Scientist: The target is arsenate reductase from Pseudomonadota: MSLVIYHNPRCSKSRATLALLQEKGHTPQVIEYLKEPLENSTILELARKLGVPVADMIRKTETPYQALGLASADESTLTCAICENPILLQRPIVATDKRAVIGRPPENVLSII

The starting design is a 77-residue minibinder: QSSLERIREGMEKLVKNPKDKAKLMRVLDELKESGKYSDGEIAREMMRAMWDNGIVYSEGMMDFSDLLDDVLEEEEQ

Where do they meet?

Colleague: The structures and binding changes here are all computed predictions, not observations. The target offers an arginine-rich area, including Arg10, Arg15, Arg59, Arg91 and Arg104, alongside a surface formed by Thr61 through Pro64 and by Ile87. The binder covers these with its third and fourth helices and the loop between them.

Scientist: Does Glu73Leu in the binder impair binding?

Colleague: No, predicted binding improves greatly. Neither side chain at this fourth-helix position touches the target consistently, though binder Val56 now rests against target Ile87. Removing a charge may help the helix settle, but the contacts do not explain so large a gain. This variant becomes the parent, the design on which further changes are made.

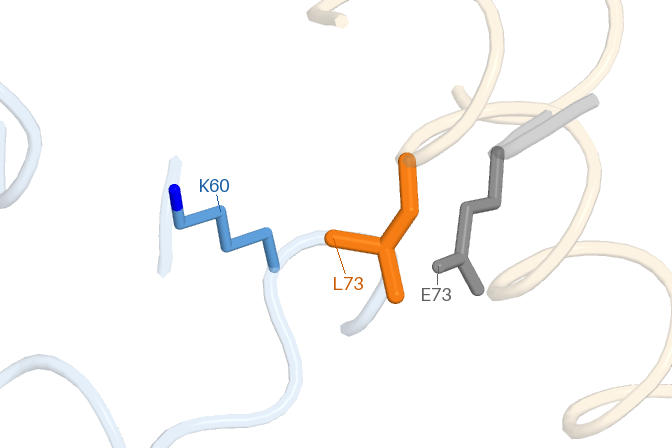
Glu73Leu is shown with the old side chain in gray, the new one in orange and target Lys60 in blue. Throughout, dashed lines are the polar contacts of just the one model drawn; the text counts only contacts that most of the models share.

Scientist: After Leu72Ile, how well does it bind?

Colleague: Much better, by prediction. Both side chains lie against target Thr61, and binder Tyr57 gains a contact with target Ile87. Isoleucine branches closer to the backbone, so it may fit this spot better while staying just as nonpolar. The parent now carries both changes.

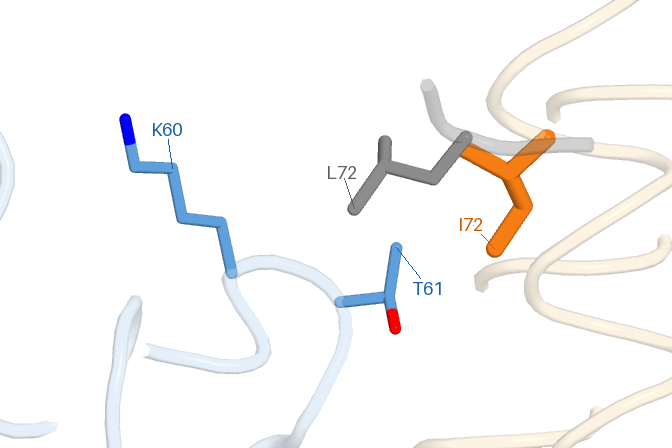
Leu72Ile is shown with target Lys60 and Thr61.

Scientist: How does Asp63Gly change affinity?

Colleague: It is predicted to lower it sharply. Binder Asp63, on the fourth helix, nestles against target Ser12 and hydrogen-bonds to both its backbone and side chain. With glycine, no reliable bound arrangement emerges. Glycine has no side chain to make those bonds and may also loosen the helix. The aspartate stays.

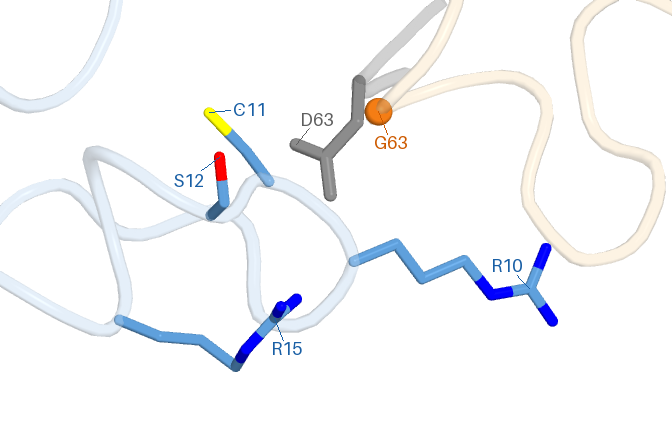
Asp63Gly is shown with target Arg10, Cys11, Ser12 and Arg15.

Scientist: Does Ser65Gln impair binding?

Colleague: Yes, severely, in the prediction. Binder Ser65, on the same helix, only grazes target Arg59, Glu62 and Arg91. Glutamine adds a hydrogen bond to that glutamate, so the contacts alone do not explain the loss. Perhaps the longer side chain crowds these charged groups. The parent keeps serine.

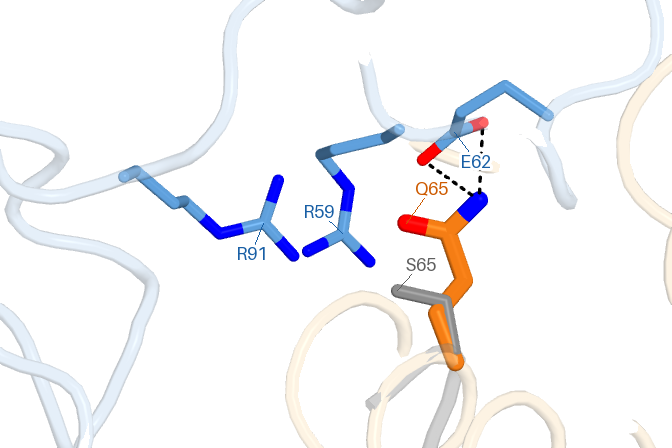
Ser65Gln is shown with target Arg59, Glu62 and Arg91.

Scientist: How well does it bind with Trp51Phe?

Colleague: Less well than the parent, as modelled. From the third helix, tryptophan spans target Thr63, Pro64 and Ile87, whereas phenylalanine reaches only the first two. Binder Val56 also loses target Ile87, although binder Leu73 picks up target Thr61. The larger ring seems to cover this patch better, and it is retained.

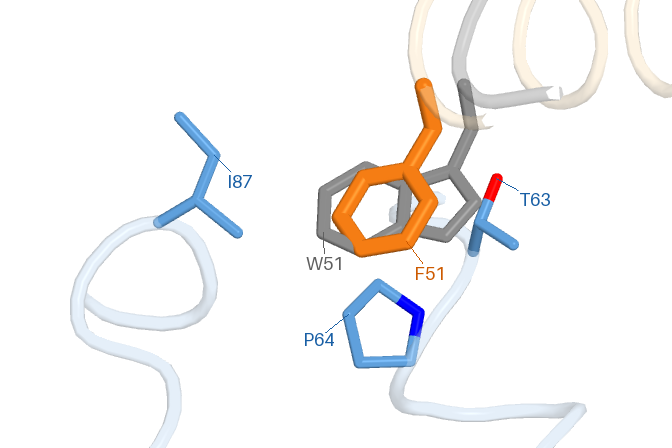
Trp51Phe is shown with target Thr63, Pro64 and Ile87.

Scientist: What does Asp66His do to affinity?

Colleague: Computed affinity falls steeply. Binder Asp66, on the fourth helix, forms salt bridges with target Arg59, Arg91 and Arg104. Histidine is bulkier and carries no negative charge, which likely suits that positive cluster poorly. The variant cannot be placed on the target with confidence and is set aside.

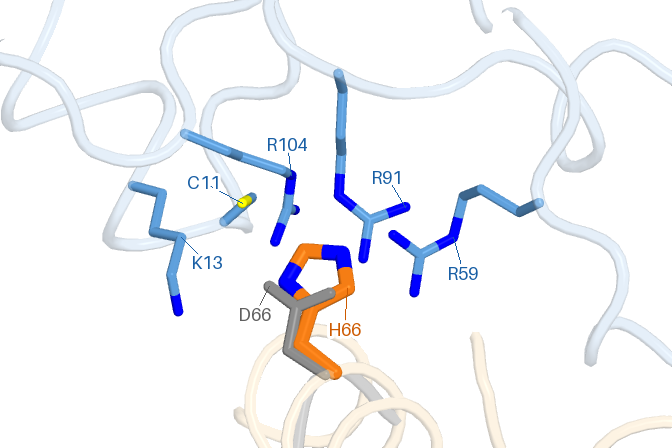
Asp66His is overlaid on the parent's pose, with target Arg59, Arg91 and Arg104.

Scientist: Does Met62Glu weaken binding?

Colleague: Yes, predicted binding is far weaker. Binder Met62, in the fourth helix, lies against target Arg10, Ile87 and Arg91, with a backbone hydrogen bond to Arg91. Glutamate keeps that bond and the Arg10 contact, and adds a hydrogen bond to target Asn8 and a salt bridge to Arg91. It loses the packing against Ile87 and Arg91, and its new bonds apparently do not compensate. Methionine stays.

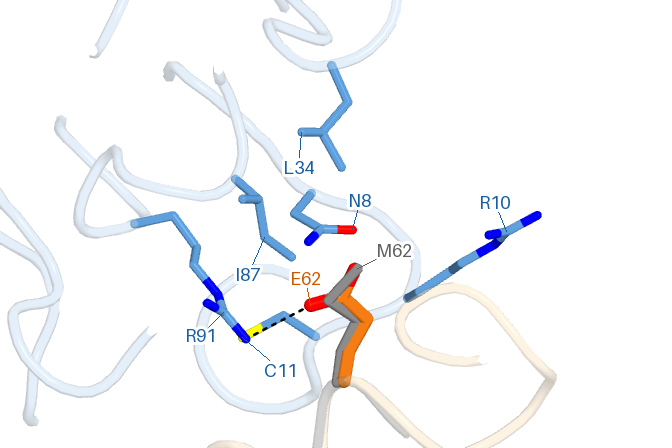
Met62Glu is shown with target Asn8, Arg10, Ile87 and Arg91.

Scientist: After Asp66Gln, how well does it bind?

Colleague: Far less well, the prediction says, and there is no dependable structure of the complex. Glutamine can form hydrogen bonds, but a neutral amide cannot replace aspartate's salt bridges to the target arginines, which probably accounts for the drop. The parent is unchanged.

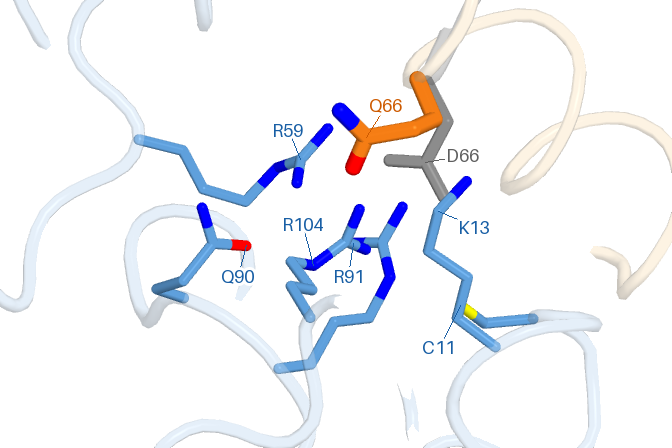
Asp66Gln is overlaid on the parent's pose, with target Arg59, Arg91 and Arg104.

Scientist: How does Asp63Glu affect affinity?

Colleague: It greatly lowers the expected affinity and leaves the binder's placement uncertain. The charge is preserved, but the side chain is one carbon longer. That suggests the hydrogen bonds to target Ser12 depend on aspartate's exact reach. The change is not kept.

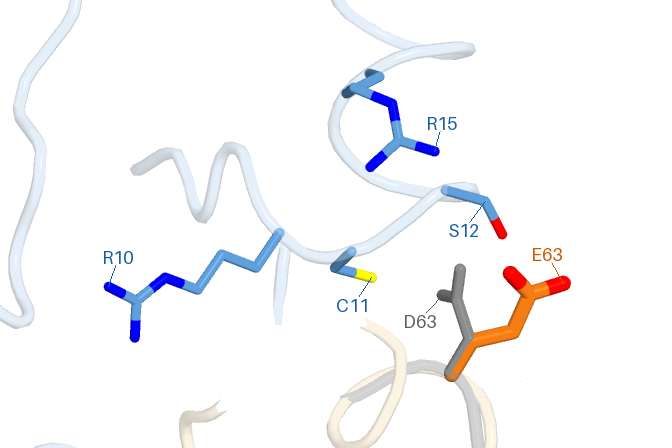
Asp63Glu is overlaid on the parent's pose, with target Ser12 and Arg15.

Scientist: Does Asp66Asn impair binding?

Colleague: Yes, modelled binding suffers badly, and no trustworthy bound arrangement appears. Asparagine is nearly the size and shape of aspartate, so this is the clearest sign that target Arg59, Arg91 and Arg104 favor the negative charge itself. Binder Asp66 remains.

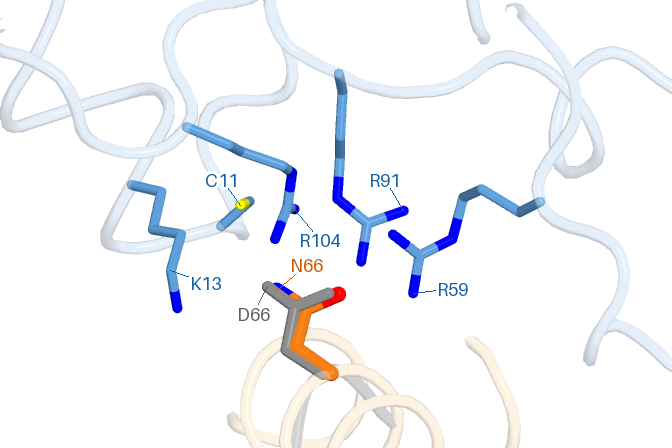
Asp66Asn is overlaid on the parent's pose, with target Arg59, Arg91 and Arg104.

Scientist: With Asp69Ser, how well does it bind?

Colleague: Better than before, by prediction. Both residues touch and hydrogen-bond to target Thr61 from the fourth helix. Binder Leu73 now also meets that threonine, while binder Tyr57 leaves target Ile87. A small, neutral hydroxyl seems sufficient for the bond and may let the helix sit more snugly. Ser69 joins Ile72 and Leu73 in the parent.

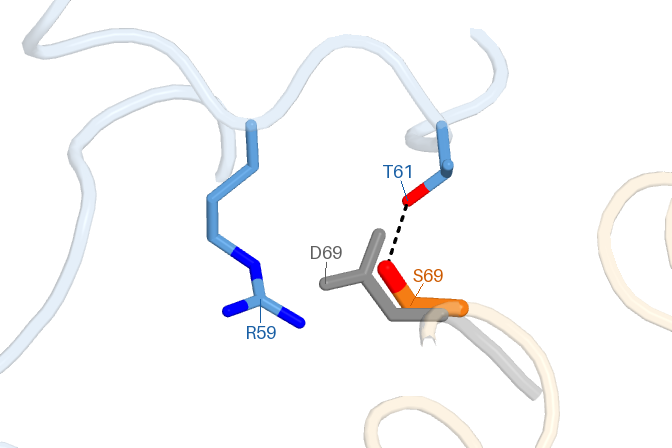
Asp69Ser is shown with target Arg59 and Thr61.

Scientist: How does Met62Asp change affinity?

Colleague: Predicted affinity stays about the same. Aspartate gives up methionine's packing against target Ile87 and Arg91, but retains the backbone bond to Arg91 and the contact with Arg10. It also touches target Cys11, hydrogen-bonds to Asn8 and forms a salt bridge with Arg10. So neither a negative charge nor the lost packing alone explains glutamate's result. The shorter acid may place its charge better, although the two variants have different parents. Methionine is retained.

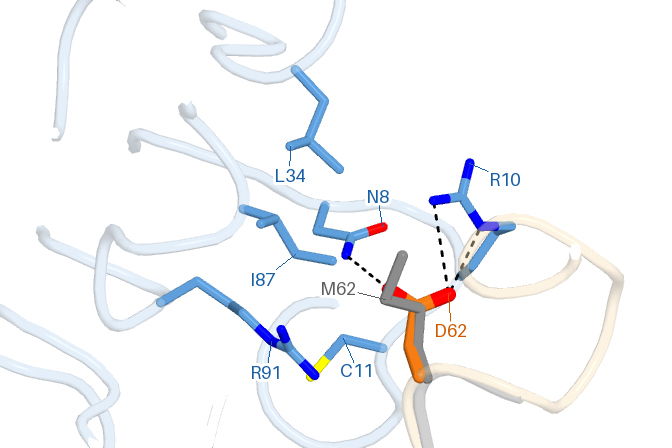
Met62Asp is shown with target Asn8, Arg10, Cys11, Ile87 and Arg91.

Scientist: Does Ser65Gln impair binding now that the parent has Ser69?

Colleague: Yes, the computed loss is again large. Serine's glancing contacts once more give way to a hydrogen bond with target Glu62. Crowding remains only a possible cause, but an added hydrogen bond evidently need not improve a design. Serine stays.

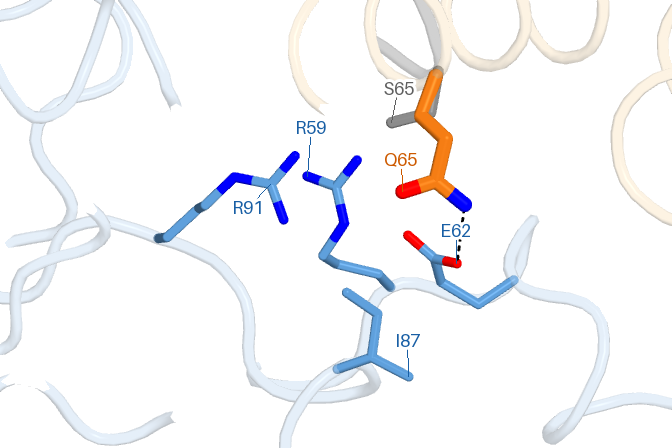
Ser65Gln is shown with target Arg59, Glu62, Ile87 and Arg91.

Scientist: After Val56Met, how well does it bind?

Colleague: About as well as before, as modelled. Valine, in the binder's connecting loop, leans on target Ile87, whereas methionine merely brushes target Glu62. The valine contact appears dispensable, perhaps because binder Trp51 and Met62 also cover that isoleucine. The parent keeps valine.

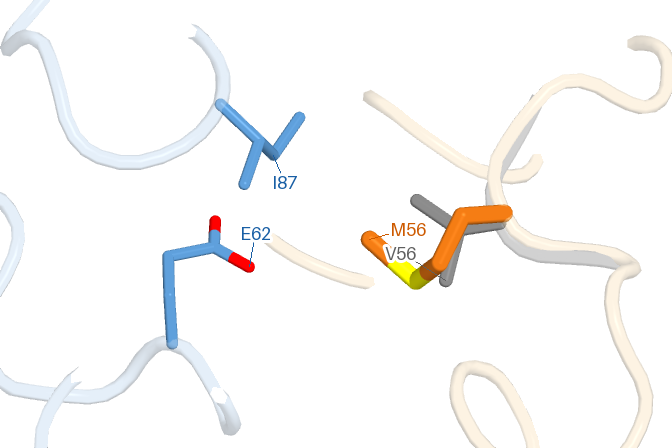
Val56Met is shown with target Glu62 and Ile87.

Scientist: What does Asp63Glu do to affinity in this parent?

Colleague: It again lowers predicted affinity sharply. This time glutamate forms a salt bridge with target Arg15, but the bonds to target Ser12 vanish, as does binder Met62's backbone bond to target Arg91. The extra length plausibly pushes this part of the helix out of position. Aspartate is kept.

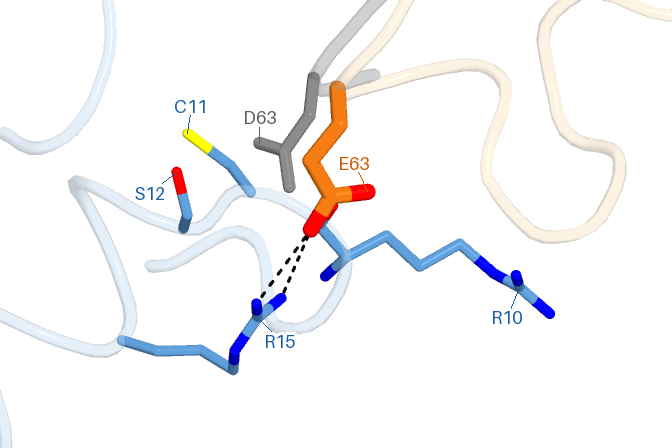
Asp63Glu is shown with target Arg10, Cys11, Ser12 and Arg15.

Scientist: Does Asp63Gln impair binding?

Colleague: Yes, binding is expected to be much weaker. Glutamine only skims target Ser12 and Arg15, without aspartate's hydrogen bonds. Binder Tyr57 loses its contact with target Leu34, and binder Met62 its backbone bond to target Arg91. Binder Glu59 gains a contact with target Arg10 and a salt bridge with Arg15, apparently too little in exchange. The parent stands.

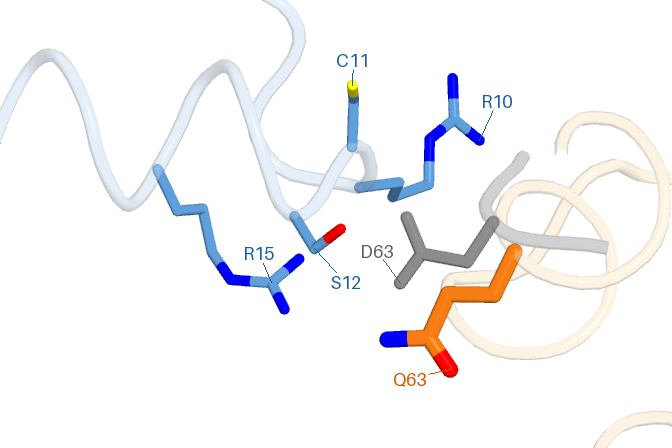
Asp63Gln is shown with target Arg10, Cys11, Ser12 and Arg15.

Scientist: Which design is best overall?

Colleague: The one combining Asp69Ser, Leu72Ile and Glu73Leu. It has a confidently modelled interface and is predicted to bind far better than the start.

Its sequence is: QSSLERIREGMEKLVKNPKDKAKLMRVLDELKESGKYSDGEIAREMMRAMWDNGIVYSEGMMDFSDLLSDVILEEEQ

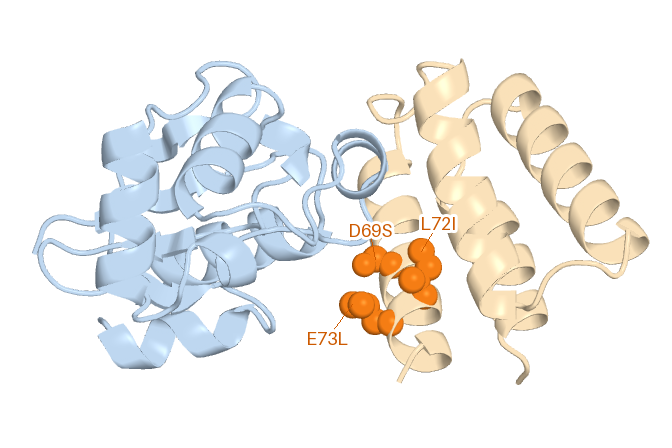
The final complex shows the target in pale blue and the binder in pale orange, with binder Ser69, Ile72 and Leu73 as orange spheres.

Scientist: What does this target want from a binder?

Colleague: The predictions favor two aspartates on the binder's fourth helix: Asp66 for its charge against target Arg59, Arg91 and Arg104, and Asp63 for its short reach to target Ser12. They favor a large aromatic at binder position 51, spanning target Thr63, Pro64 and Ile87. Around target Thr61, they prefer the binder's small polar Ser69 with nonpolar Ile72 and Leu73.

Binder position 62 accepts methionine or aspartate, and position 56 valine or methionine. In the binder, the predictions argue against neutral replacements at 66, glycine or longer side chains at 63, glutamate at 62, a smaller ring at 51 and glutamine at 65, even where the change brings a new hydrogen bond or salt bridge.